# A helical minibinder at the Hikeshi surface

The N-terminal methionine of the target, human Hikeshi, lay in the middle of the modelled binding site, between a proline-containing loop and a turn carrying acidic residues. An 83-residue minibinder covered this surface with its first two helices.

Target sequence: MFGCLVAGRLVQTAAQQVAEDKFVFDLPDYESINHVVVFMLGTIPFPEGMGGSVYFSYPDSNGMPVWQLLGFVTNGKPSAIFKISGLKSGEGSQHPFGAMNIVRTPSVAQIGISVELLDSMAQQTPVGNAAVSSVDSFTQFTQKMLDNFYNFASSFAVSQAQMTPSPSEMFIPANVVLKWYENFQRRLAQNPLFW

Starting binder: SVEELALEIRLALEYVQRIYERAKKLLEQGDVEKALRRLQLAYKWAKIALERAQELGLTELIEEAQELIQQIEELMEKIRESQ

The two are predicted to dock like this:
């Protein structure tokens, strides 16, 4: 179903179910994280007409968990990269629920995925803009992410290529993934901001 | 690998099982509409998991998915008969 990737860390593929339609990945040492990738593993898609709203949660200065909408993943857009570094620095005063005497949670953030109707998702506005903090930092993250994504996707491509496709399903050959990877790396080396 | 695909299907069925158990608790509380919405979600995911398990020939997961679908269908039918 869901995967969560941070550059230089192992991919997480076993989300904790915290409600029937809500799934969470823990992000320890979240202050060192600038970007996170959320994606569908590919075997179990969203049901028809549904998708995932992706949230970031961290403990604020009041000790309350703050949930902020980062964006979306869908069957049509099954992966997304989110910048979270700017969210961690600006959030201390924007808590909507100030519960009295709440103890500050540990320094573990969370990525939350809420499975929702596509129509409901279309009415939501993500917070925060993806911005490159510096060219070198973003380029390094992107290289590590591309390497991890290519290795991950290549391990799945052989198994999916053995499946009998339906007329409405689209599949990609493994060599197309390699071509995309090589082309993206070359373009990124020439212009780190071409994306 | 087949093992990684089987793990994803098993995890999905574990999620479905938890949705089913929560729906039963909602019915005990009299919250029929919320319970039915959860069961409809559980049903959709279980059917997808069954289809993927069948495509891969994963007999244990096929049987687990079929049993869970039957439980969900029976509970949804119970709700319709009581309305």

All structures and effects on binding came from computation, and none was measured experimentally.

In the starting model, binder Glu8 and Arg52 hydrogen-bonded to target Thr43, while binder Tyr15 and Trp45 rested against target Met1. Each variant was built on, and compared with, the best design so far, called the current lead.

## Helix 1 near target Glu20 and Thr43

Swapping binder Arg22 to Phe and Lys44 to Trp was predicted to weaken binding. Arg22 had grazed target Glu20, and Lys44 had lain against target Pro47. The variant could not be placed reliably, and neither aromatic group could be blamed alone.

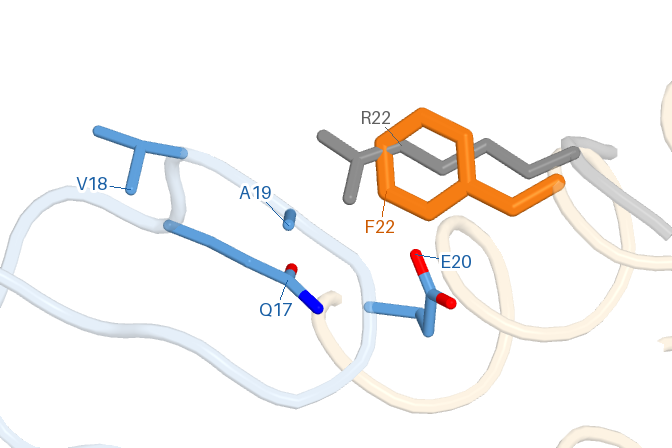
Binder Arg22 to Phe near target Gln17 and Glu20, with the old side chain gray, the new one orange and target residues blue. Dashes in these pictures mark polar contacts in a single prediction; a bond that most other predictions lack is treated as absent in the text.

With binder Leu7 to Glu and Ile19 to Met, the ranking was essentially unchanged, and the starting design was retained. Position 7 made no lasting contact, while Met19 met target Glu20 as isoleucine had. Added contacts from binder Trp45 and Ile48 to the target's Pro45–Pro47 stretch brought no evident benefit.

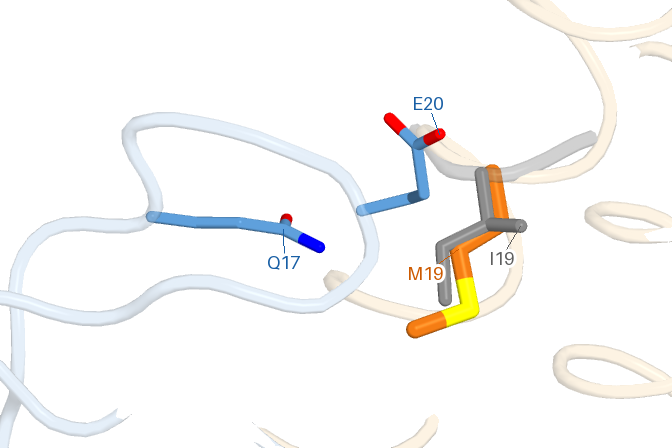
Binder Ile19 to Met beside target Gln17 and Glu20.

The single binder swap Ile9 to Leu ranked far worse. Ile9 had packed against target Thr43, whereas the leucine variant had no dependable pose. Because these side chains are isomers, branching probably mattered more than hydrophobicity.

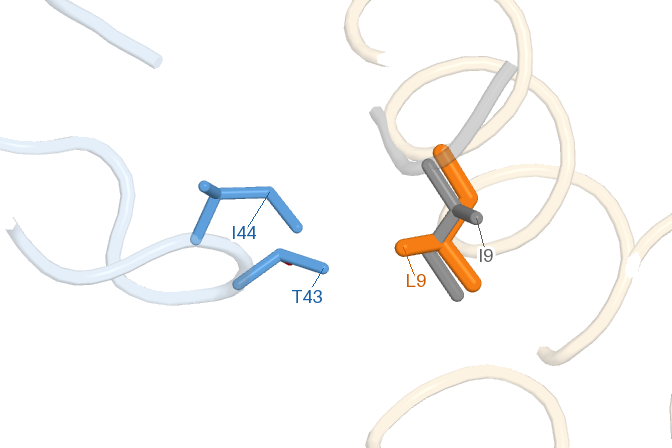
Binder Ile9 to Leu near target Thr43 and Ile44, with the old binder overlaid on the new pose.

Pairing binder Leu7 to Glu with Arg22 to Tyr left predicted affinity about level, and neither swap was kept. Tyr22 leaned more fully on target Glu20 than arginine had, to no apparent advantage, and position 7 stayed off the interface.

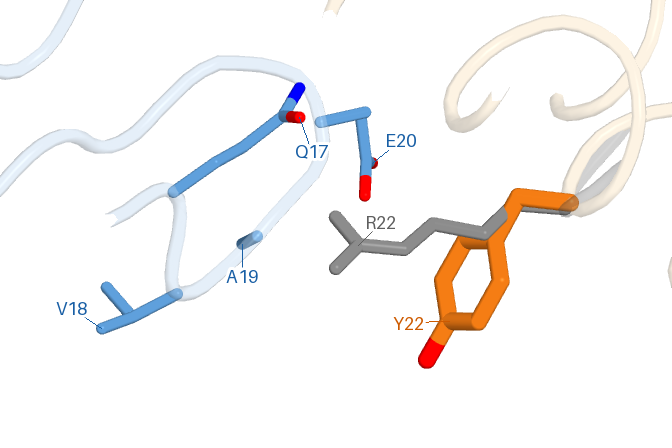
Binder Arg22 to Tyr alongside target Gln17 through Glu20.

## The rim of the interface

Binder Leu7 to Glu together with Gln40 to Arg ranked better and became the current lead. Neither position touched the target consistently, before or after. Binder Ile48 gained packing against target Pro47, but that contact had also appeared in an earlier, neutral variant, so the improvement remained unexplained.

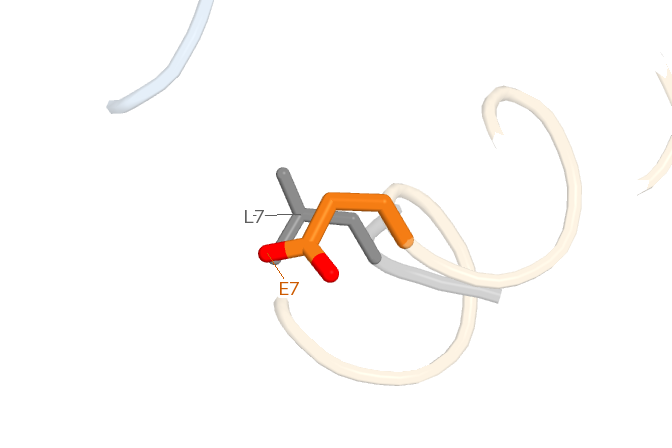
Binder Leu7 to Glu, with no target residue close enough to draw.

Changing binder Glu14 to Tyr while returning Arg40 to Gln was computed to be favorable, and both swaps were carried forward. Neither site engaged the target, leaving no explanation in the contacts.

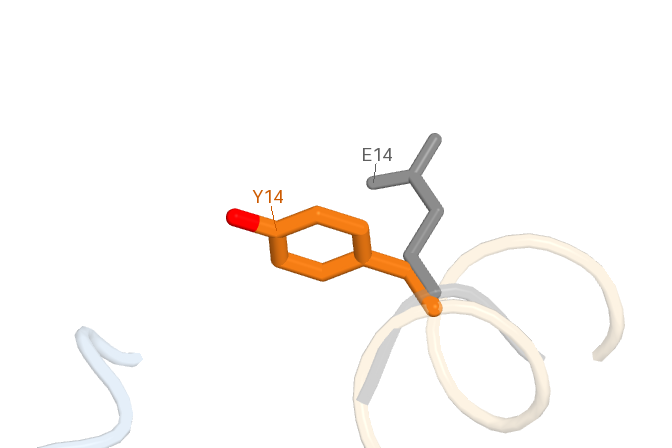
Binder Glu14 to Tyr, with no target residue within drawing range.

## The center, around target Met1 and Ile44

A variant combining binder Glu8 to Tyr, Tyr15 to His and Arg52 to Val had far lower predicted affinity. Glu8 had hydrogen-bonded to the target backbone at Met1, Thr43 and Ile44, and Arg52 at Thr43. Tyr15 had bonded to the backbone of target Ala15 and covered Met1, Gln17 and Phe23. No reliable pose remained, plausibly because such bonds require polar groups of the proper reach.

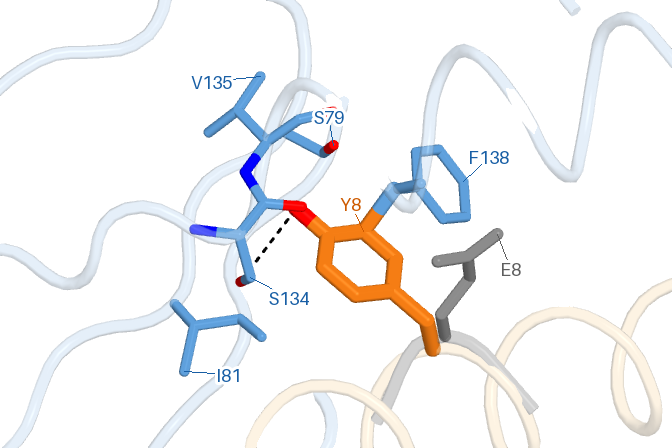
Binder Glu8 to Tyr with target Ser79, Ile81 and Phe138, the old binder superposed on the new pose.

Binder Tyr15 to His, Ile48 to Trp and Arg52 to Thr were together predicted to weaken binding greatly. Ile48 had fitted against target Ile44 and Pro45, and the variant's placement was uncertain. Both triple variants shortened residues 15 and 52, suggesting a shared cause, although neither isolated it.

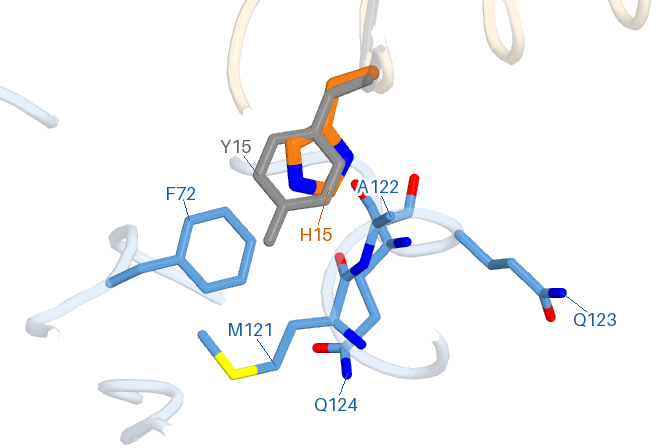
Binder Tyr15 to His with target Phe72 and Met121 through Gln124, the old binder superposed on the new pose.

## The edge at target Thr13 and Ala14

Four binder swaps, Glu7 to Tyr, Leu11 to Arg, Tyr14 to Glu and Arg38 to Ala, jointly raised predicted affinity and entered the current lead. Tyr7 brushed target Thr13 and Ala14, Arg11 preserved leucine's packing against Ala14, and position 14 remained out of contact. Ala38 still touched target Glu20 but gave up the salt bridge, and binder Arg18 lost a hydrogen bond to target Gln17. The contacts did not explain the gain, although the salt bridge was evidently dispensable here.

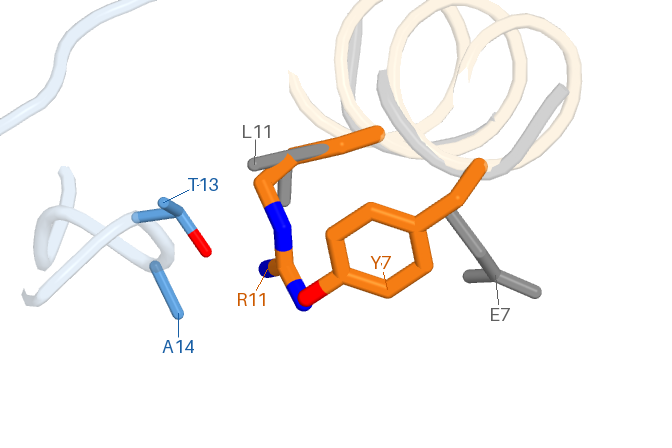
Binder Leu11 to Arg and Glu7 to Tyr beside target Thr13 and Ala14.

Returning binder Tyr7 to Glu while swapping Val16 to Leu was predicted to strengthen binding, and the pair was adopted. Neither new residue held a contact. Binder Tyr15 gained a backbone hydrogen bond to target Gln17 while binder Ile48 lost contact with target Ile44, so the benefit may have come from a subtle shift in seating.

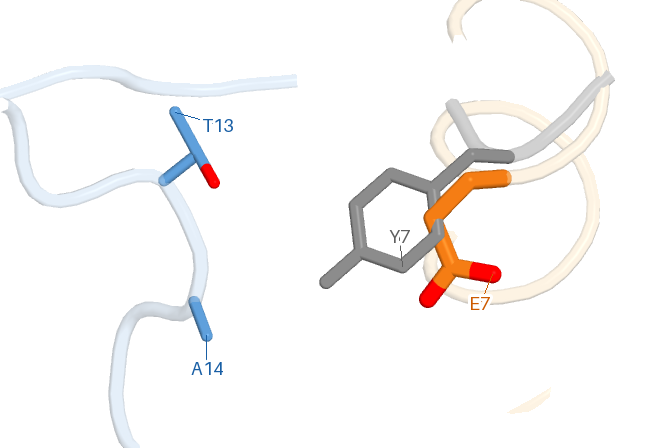
Binder Tyr7 to Glu near target Thr13 and Ala14.

## Helix 2 across target Asp21, Ile44 and Met50

The combination of binder Leu5 to Asn and Leu41 to Arg was computed to be unfavorable. Asn5 turned a glancing contact with target Thr43 into a hydrogen bond. Arg41 replaced leucine's packing against target Asp21 with a salt bridge and still touched Met50. The cost of stripping water from these polar groups may have outweighed their new bonds.

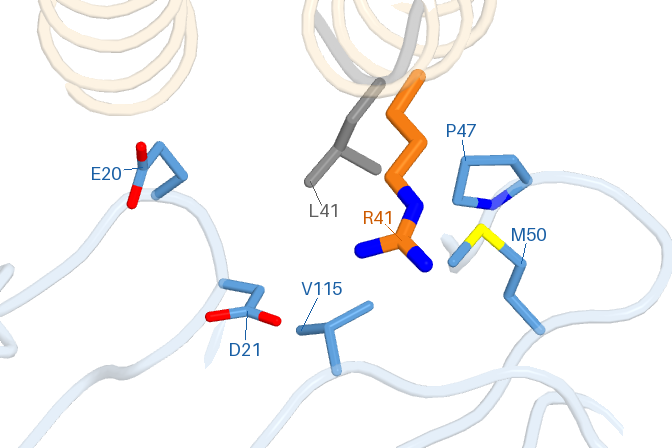
Binder Leu41 to Arg among target Asp21, Pro47 and Met50.

On its own, binder Ala49 to Leu ranked far worse. Leucine pressed against target Ile44, which alanine had scarcely reached. However, binder Glu8 lost its hydrogen bonds to the backbone of target Thr43 and Ile44, and binder Ala12 parted from Ile44. The extra bulk probably wedged this loop away from helix 1.

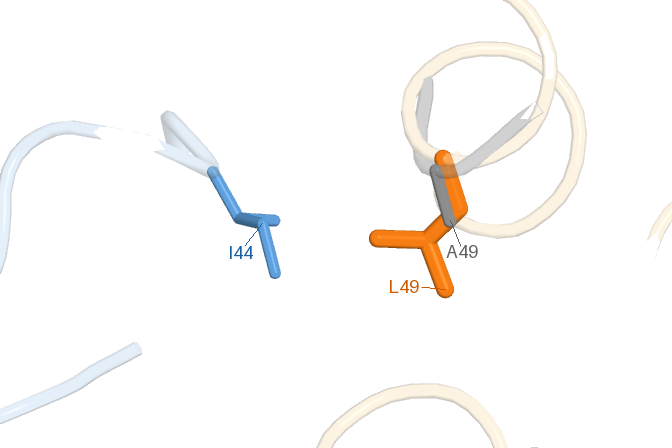
Binder Ala49 to Leu next to target Ile44.

Swapping binder Leu16 to Val and Arg37 to Trp gave slightly higher predicted affinity, and this variant became the current lead. Position 16 remained off the interface. Whereas Arg37 had made no stable contact, Trp37 hydrogen-bonded to target Asp21 and lay against Met50 and Leu117. An indole, with its NH donor and broad nonpolar face, plausibly suited this mixed patch, although its contribution was not isolated. Binder Arg11 also gained a hydrogen bond to the backbone of target Thr13.

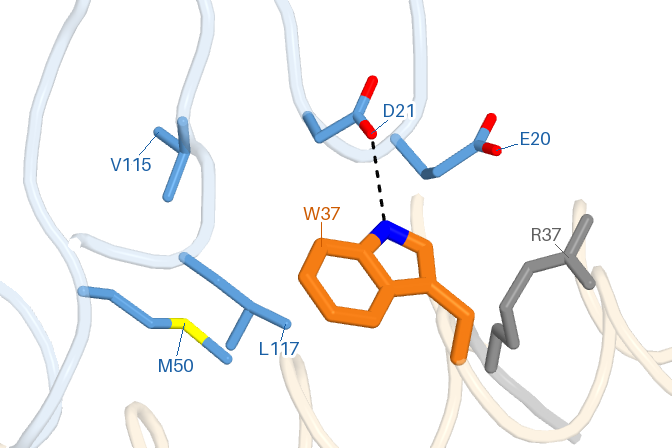
Binder Arg37 to Trp among target Asp21, Met50 and Leu117.

## The acidic turn at target Glu20 and Asp21

Binder Ile19 to Arg was computed to be strongly unfavorable. Isoleucine had rested against target Glu20, and with arginine no trustworthy pose emerged. Despite the nearby negative charge, the position seemed to prefer a nonpolar side chain, consistent with the earlier tolerance of methionine.

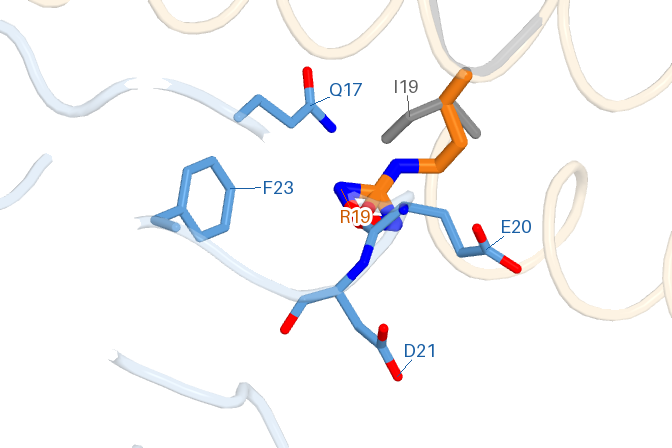
Binder Ile19 to Arg near target Glu20, Asp21 and Phe23, with the old binder overlaid on the new pose.

Predicted affinity for binder Ile19 to His with Trp37 to Arg was far lower. The swaps removed both the isoleucine beside target Glu20 and the indole beside target Met50, leaving the binding mode unresolved. A polar residue at position 19 may again have been costly.

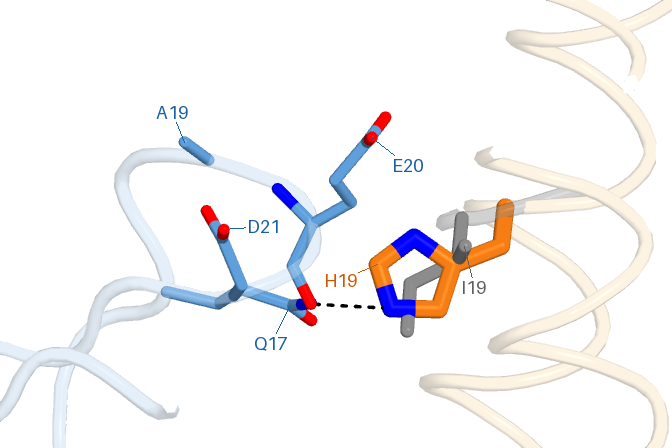
Binder Ile19 to His near target Gln17, Glu20 and Asp21.

Binder Trp37 to Arg with Leu41 to Gln ranked far worse. Leu41 had contacted target Asp21 and Pro47, and the variant lacked a credible pose. Since earlier leads had tolerated Arg37, losing leucine was the likelier cause, in line with the Arg41 variant.

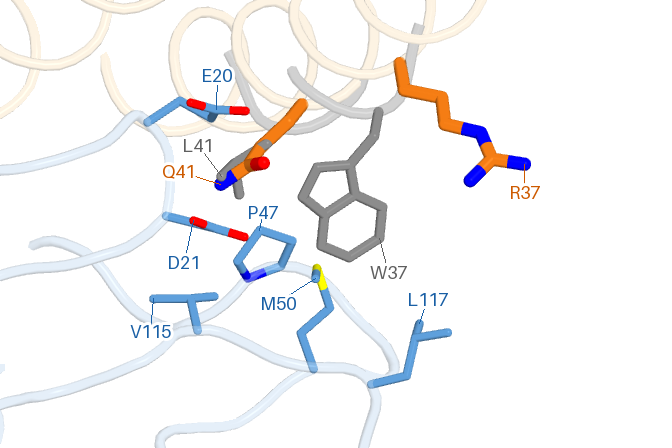
Binder Leu41 to Gln and Trp37 to Arg among target Asp21, Pro47, Met50 and Leu117.

## The whole interface

The best design overall was the variant that introduced Trp37, and it ranked far better than the start. Its net swaps were Leu7 to Glu, Leu11 to Arg, Arg37 to Trp and Arg38 to Ala.

Final binder: SVEELAEEIRRALEYVQRIYERAKKLLEQGDVEKALWALQLAYKWAKIALERAQELGLTELIEEAQELIQQIEELMEKIRESQ

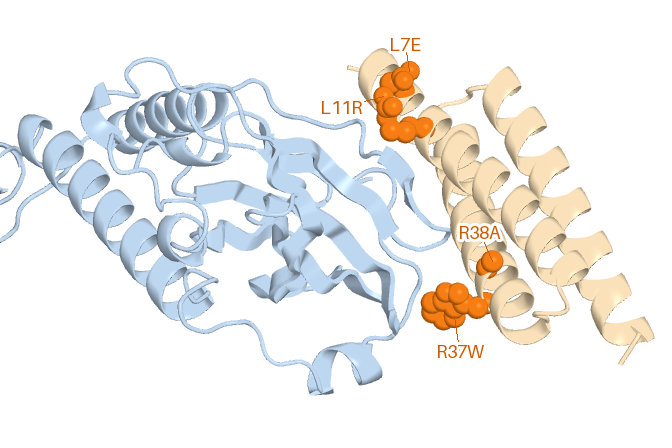
The final complex, with Hikeshi pale blue, the binder pale orange and side chains that differ from the start as orange spheres.

The predictions favored a binder with aromatic Tyr15 and Trp45 over target Met1 and Phe23, and with Glu8 and Arg52 hydrogen-bonding to target Thr43, although none of these was tested singly. Along that target loop, they favored binder Ile9 with its β-branch, aliphatic Ile48 and a small residue at position 49. Near the acidic turn, they favored nonpolar side chains at binder positions 19 and 41 and, more tentatively, tryptophan at 37. They argued against crowding target Ile44, shortening the central hydrogen-bonding side chains, or making binder positions 19 and 41 polar, even where a salt bridge was within reach.